Exploring substitutions in a minibinder against a PaaI family thioesterase

The target is a PaaI family thioesterase from Pseudomonadota.

Target sequence: MVKMTIEEMAGYLDEVFPQVDGMFGIDRIDDELVVMRLLNHDRHLRPGGTVSGPAMFSLADVVAYVAVLAHVGREALAVTTHCSIDFMRKPEAGVDLLAEGRVLKMGRALAVIDVLLFSEGNRQPVAHASLTYSIPPKRTERAAG

Starting binder sequence: MVFPQDMSKKDIKLFYKNLFQVEIKLFGEYGDEYTPENNKKFSEQLNKLMKLGKEGKLKEFKN

Every structure here, and every verdict on whether binding rises, falls or holds, is computed rather than measured.

How is binding affected by E23R, G28W, Y30D and L46E in the starting binder, our initial baseline?

Prediction: Very negatively. The mutant has no reliable pose, so only the old contacts offer clues. In the binder's first helix, E23 forms a salt bridge with the target's R46, and arginine would put like charges together. In its second helix, L46 rests against the target's F57 and C83, a nonpolar patch that probably suits glutamate poorly.

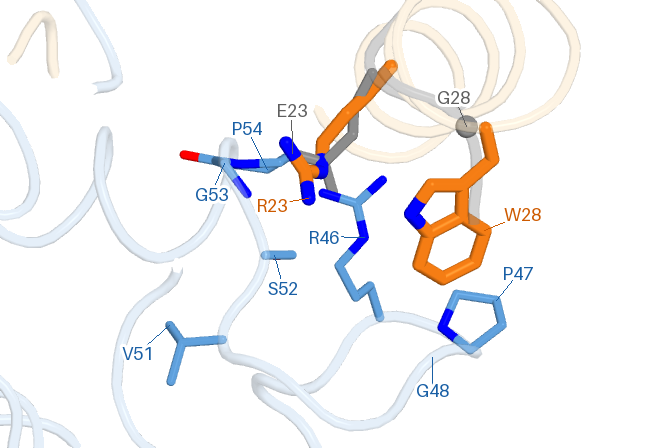
E23R and G28W laid onto the baseline's pose near the target's R46, P47 and P54, with old side chains gray, new ones orange and target residues blue. These views use one predicted model apiece and draw its polar contacts as dashes; only those that persist from model to model count as bonds in the text.

What would you expect from E29D, G31S, N39S and M50I?

Prediction: Roughly unchanged binding, so the baseline stays. In the binder's second helix, S39 preserves asparagine's hydrogen bond to the target's F87 backbone, while I50 only grazes the strand where methionine met the target's T80 and H82. The binder's middle loop loses its contacts with the target's P47 and G48, which suggests they are dispensable.

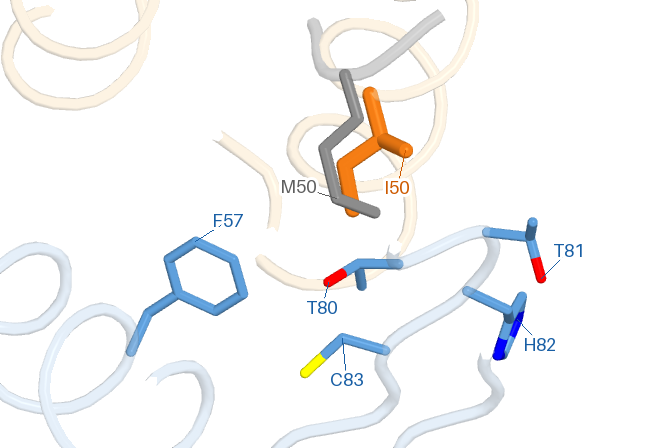
M50I beside the target's T80, T81 and C83.

Do M1Y, G31W, N39H and K54N leave the target bound more firmly?

Prediction: No, less firmly. The binder's M1 nestles among the target's F17, D61, V62 and Y65 and hydrogen bonds to T80. The stiffer tyrosine lies against the target's F57 and T80 instead. The binder's H39 and N54 keep their hydrogen bonds and W31 adds contacts around the target's K90, but apparently these cannot compensate.

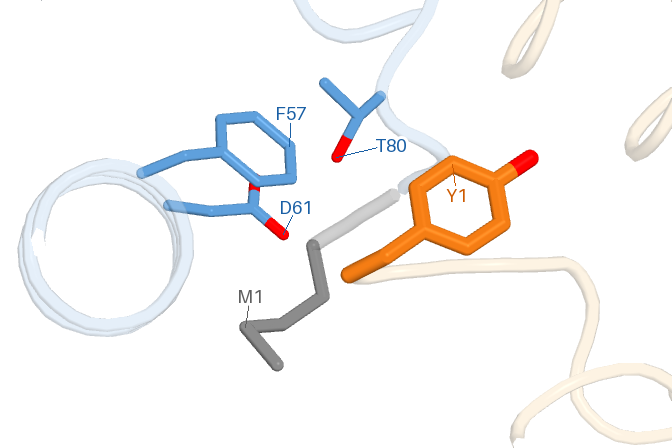
M1Y near the target's F57, D61 and T80, with the old binder laid onto the new pose.

Do V2H, F42M and N47T undermine what the baseline does well?

Prediction: Yes, severely. Near the binder's N-terminus, histidine gives up valine's contacts with the target's F57, D61 and T80 for a backbone bond to A78. In the second helix, M42 no longer reaches the target's I85, and T47 loses H82. The damage may come from loosening both regions at once.

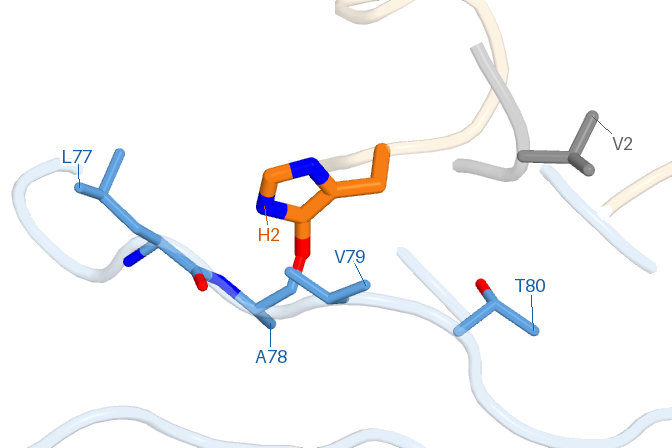
V2H beside the target's A78 and T80, with the old binder laid onto the new pose.

How do F27Q and F42N affect the thermodynamic favorability of binding?

Prediction: It falls sharply. These phenylalanines, one from each binder helix, both touch the target's F87. Afterwards Q27 leaves that ring, N42 keeps it but loses the target's I85, and the binder shifts position. Polar amides are probably poor replacements in this aromatic cluster.

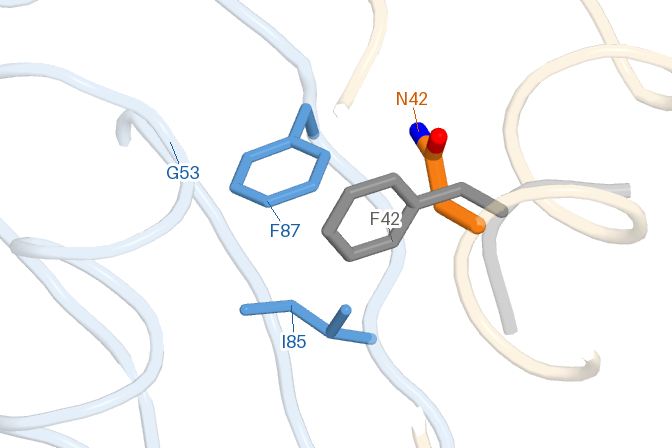
F42N near the target's G53, I85 and F87.

How does binding respond to M1Q, Y16F, I24E and Y34L?

Prediction: Negatively. Of methionine's partners on the target, Q1 retains only F17. In the binder's first helix, F16 loses the target's F57 and E24 loses P47. In the middle loop, leucine covers less of the target's F87 to K90 stretch than tyrosine does. Each substitution sheds contacts, so none can be singled out.

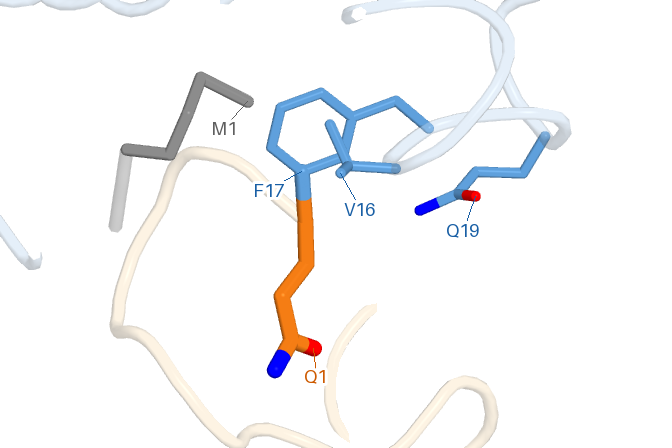
M1Q near the target's V16, F17 and Q19, with the old binder laid onto the new pose.

What should we expect from F15W, F20W and G28D?

Prediction: Weaker binding. In the binder's first helix, W15 still meets the target's F57, while W20 trades the target's P54 for S52. The loop residue D28 makes no lasting contact. The binder's N-terminus also loses backbone bonds to the target's T80, perhaps because the larger rings alter how the helix sits.

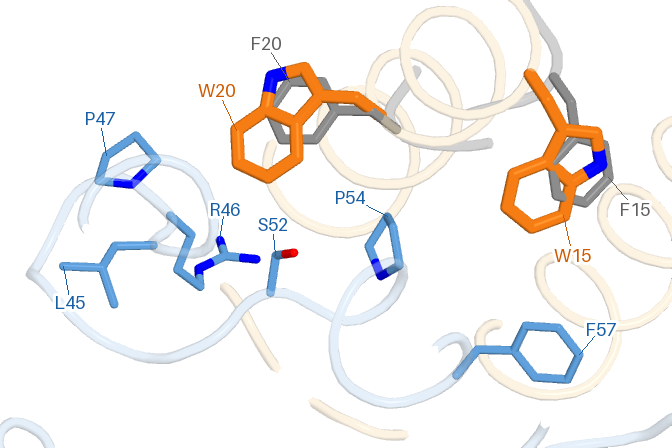
F20W and F15W near the target's R46, P47, S52 and F57.

Is the target held more firmly with V2I, F3G and Q5Y?

Prediction: Yes, more firmly, and this mutant becomes the baseline. All three lie in the binder's N-terminal loop. I2 retains valine's contacts with the target's F57 and D61, and glycine replaces a ring that hardly touched the target. Where glutamine had no steady partner, Y5 reaches the target's V16 and L77. That added nonpolar contact plausibly helps, though it is not tested alone.

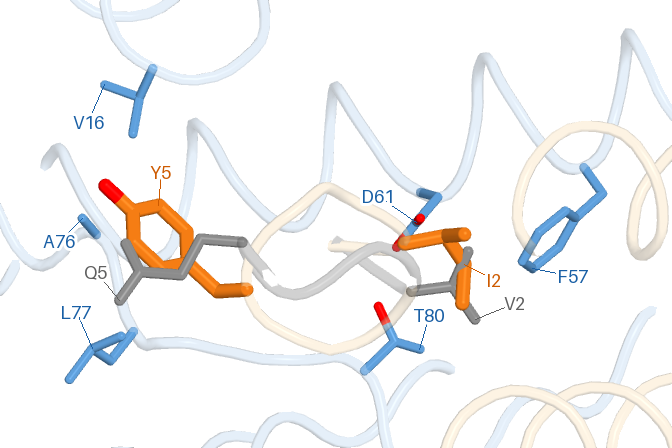
V2I and Q5Y near the target's V16, F57, D61 and L77.

Do I2V, F15I, Y16D and F27L erode the baseline's hold?

Prediction: Yes, badly, and no dependable pose emerges. Valine already worked at binder position 2, so suspicion falls on the first helix. There F15 and Y16 meet the target's F57, and F27 meets its F87. Removing all those rings, and putting a charge in place of one, probably dismantles the helix's binding face.

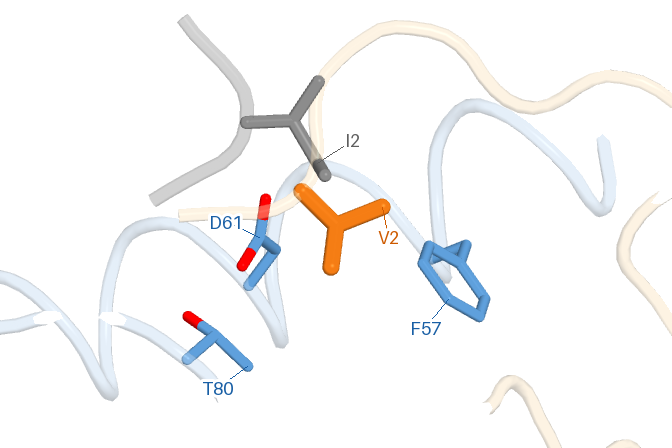
I2V near the target's F57, D61 and T80.

What happens to the favorability of binding with F20M and E23W?

Prediction: It goes up, and both substitutions join the baseline. In the binder's first helix, W23 gives up glutamate's salt bridge with the target's R46 but spreads across S52, G53, P54, M56 and F87. One turn away, M20 keeps most of phenylalanine's contacts. Burying a broad ring seems worth more here than the charge pair, and flexible methionine may make room for it.

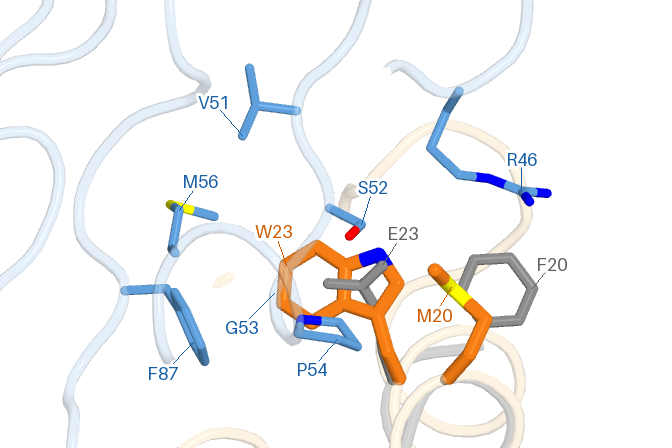
E23W and F20M near the target's R46, P54, M56 and F87.

How is binding affected by Y16E, E29D and N39R?

Prediction: Very negatively. The binder's E16 loses tyrosine's contacts with the target's F57 and S58. R39 gains a salt bridge with the target's D86 but forfeits the backbone bond to F87, while D29 remains paired with the target's R46. Salt bridges seem a poor exchange for the lost ring and hydrogen bond.

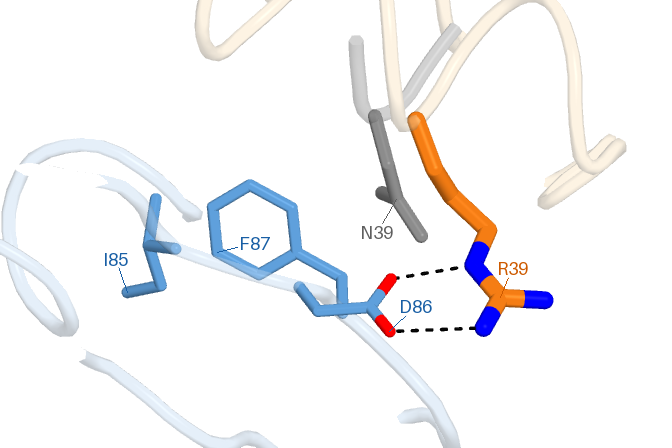
N39R beside the target's I85, D86 and F87.

What would you expect with I2E, Y34L and M50P?

Prediction: Much weaker binding. The binder's E2 loses isoleucine's contacts with the target's Q19, F57 and D61, possibly repelled by that aspartate. L34 again covers less of the target's loop. P50 loses the target's T80 and H82, and proline may also distort the second helix. The whole binder shifts.

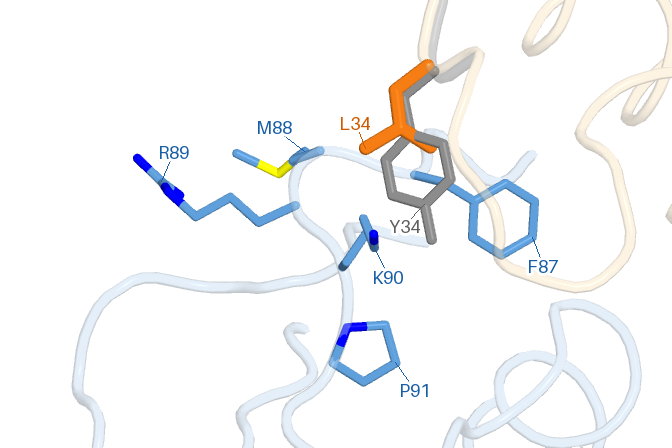
Y34L beside the target's F87 to P91 stretch.

Do Y34R and M50W give a firmer grip on the target?

Prediction: No, about as firm, and neither is kept. The binder's R34 follows the target from F87 to K90 just as tyrosine does, suggesting that reach matters more than a ring here. W50 keeps the target's T80 and exchanges H82 for F57, so this position appears to tolerate bulk.

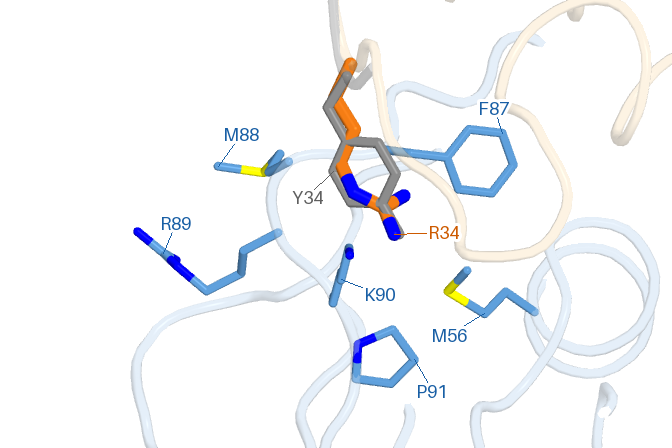
Y34R alongside the target's F87, M88, R89 and K90.

Do P4L and I12Q undermine the baseline?

Prediction: No, the mutant keeps pace, and the baseline stands. The binder's L4 meets the target's F57 where proline met V16 and F17, and Q12 loses the target's Q19. The N-terminal loop rearranges, with I2 taking over the target's F17 and V62 from M1. Refilling that site may explain the even result.

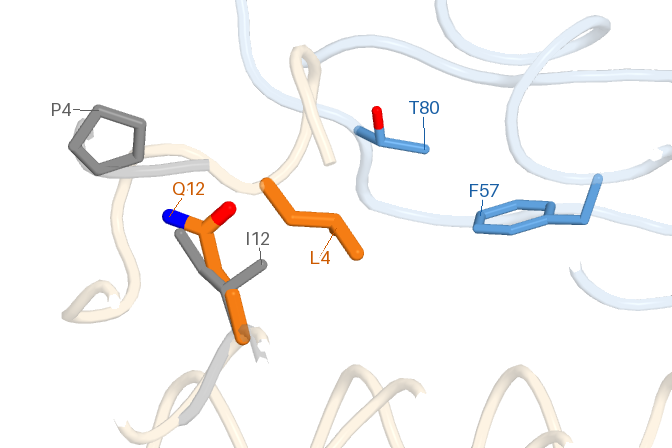
P4L and I12Q with the target's F57 and T80, the old binder laid onto the new pose.

How is the favorability of binding affected by G3Y, K9S, I12L and Y30M?

Prediction: It goes down. The binder's Y3 gains the target's F17 and Q19, but neighboring P4 and Y5 lose the target's V16, and I2 loses its bond to Q19. In the first helix, L12 also lets go of the target's Q19, and position 9 stays clear. M30 keeps its backbone bond to the target's K90, so the trouble seems to lie nearer the N-terminus.

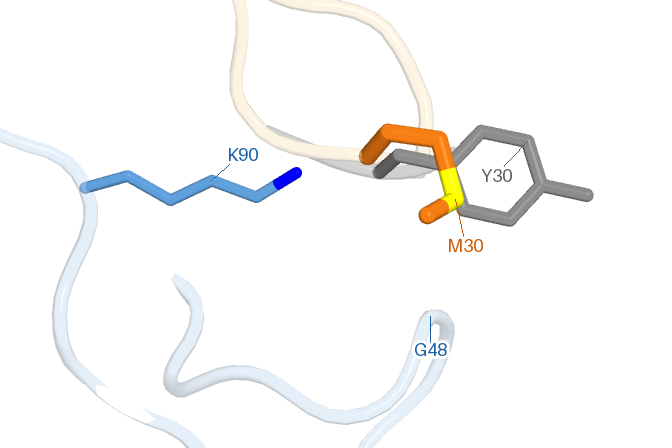
Y30M near the target's G48 and K90.

How does binding fare with just G3A and I12L?

Prediction: It suffers. The binder's A3 touches the target's F17, but L12 only brushes Q19, and the N-terminus loses backbone bonds to the target's A78 and Q19 while forming others. Glycine may permit a loop shape that side chains hinder. However, I12L accompanies both replacements of G3, so it could be responsible.

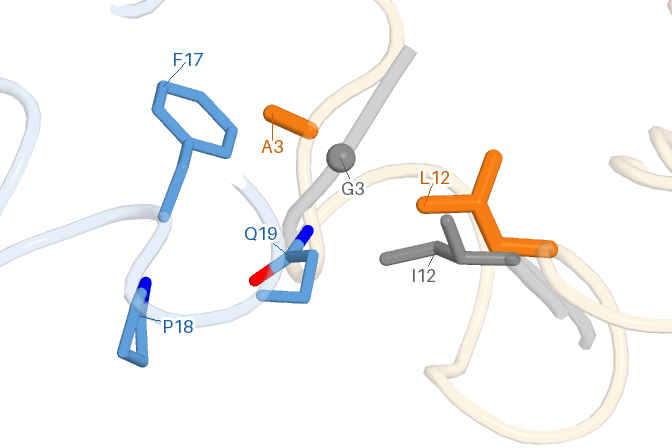
G3A and I12L near the target's F17, P18 and Q19.

What would you expect from G31K, N39S, M50I and K59E?

Prediction: Stronger binding, and all four enter the baseline. The binder's S39 keeps the bond to the target's F87 backbone, I50 lies along the target's T80, T81 and H82, and I2 gains a backbone bond to T80. Neither K31 nor E59 makes steady contact. N39S and M50I appeared earlier in a neutral mutant, so the contacts do not fully explain this gain.

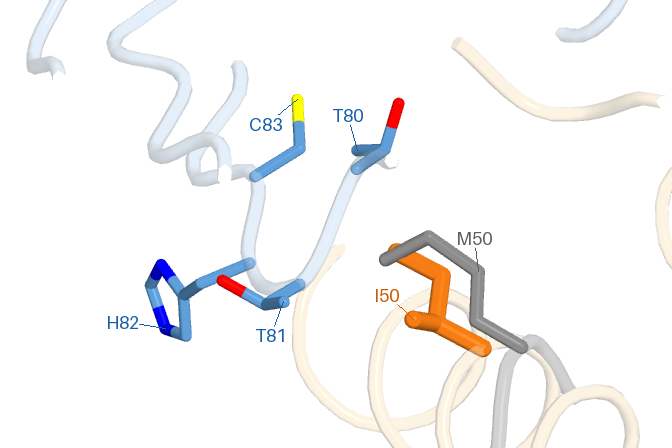
M50I along the target's T80 to C83 strand.

Do D6L, F15Y and M20I leave the target more firmly bound?

Prediction: No, far less firmly. The binder's L6 still touches the target's V79, but Y15 scarcely reaches F57, and I20 keeps P54 while losing S52. The binder's I2 also loses bonds to the target's Q19 and T80. An added hydroxyl and a branched side chain may fit poorly on this face of the first helix.

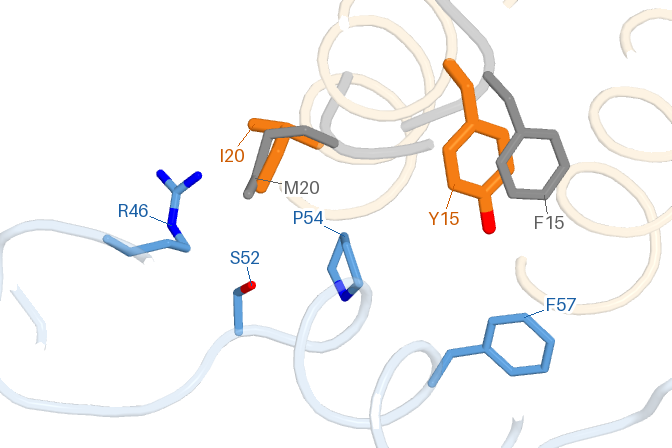
M20I and F15Y near the target's S52, P54 and F57.

Do Y5N and M20D detract from what the baseline does well?

Prediction: Yes, binding weakens. The binder's N5 loses tyrosine's hydrogen bond to the target's Y12 and its contact with L77. D20 only skims the target's P54, where methionine covered both S52 and P54. These short, polar side chains probably lack the reach and nonpolar surface needed.

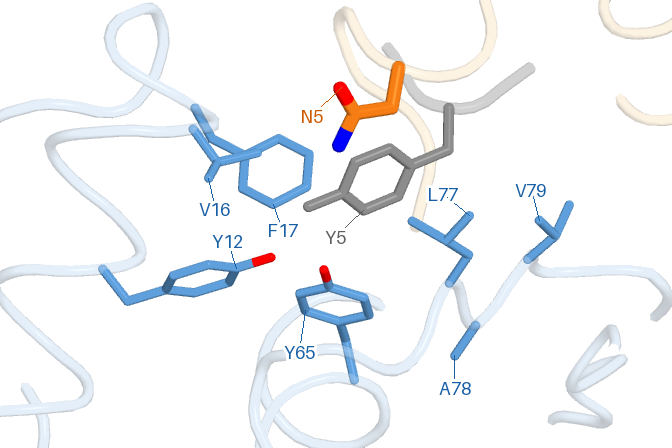
Y5N near the target's Y12, V16, F17 and L77.

The best design overall carries V2I, F3G, Q5Y, F20M, E23W, G31K, N39S, M50I and K59E, and is predicted to bind far better than the starting binder.

Final binder sequence: MIGPYDMSKKDIKLFYKNLMQVWIKLFGEYKDEYTPENSKKFSEQLNKLIKLGKEGKLEEFKN

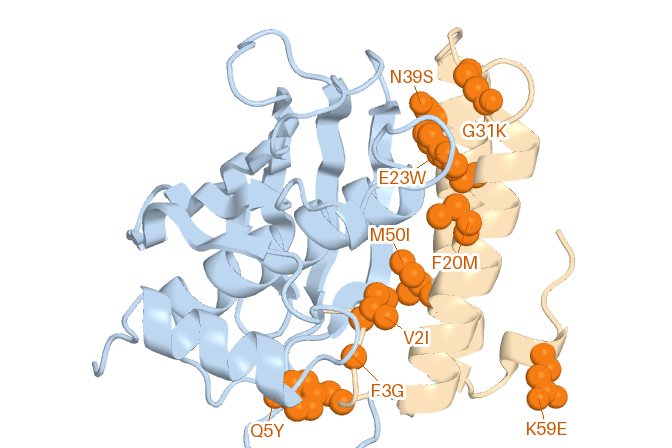
The final complex, with the target pale blue, the binder pale orange and side chains that differ from the start as orange spheres.

For this target, the predictions favor broad nonpolar coverage supported by backbone hydrogen bonds. In the binder's N-terminal loop, that means methionine at 1 for the site between the target's F17, V62 and Y65, a branched hydrophobe at 2, probably glycine at 3, and tyrosine at 5 reaching the target's Y12 and L77.

In the binder's first helix, they favor F15 and Y16 against the target's F57, M20 and W23 around its P54, and F27 against its F87. Binder position 34 appears to need a long side chain, tyrosine or arginine, to follow the target's loop out to K90. In the second helix, F42, L46 and I50 supply nonpolar cover, while the small polar S39, S43 and N47 bond to the backbone of the target's strand from C83 to F87.

The predictions argue against acidic residues at binder positions 2, 16, 20 and 46, the loss of rings at 15, 27 and 42, leucine at 34, proline at 50, and trading a backbone hydrogen bond for a salt bridge at 39. Because every mutant combines substitutions, these preferences remain inferences from groups of changes.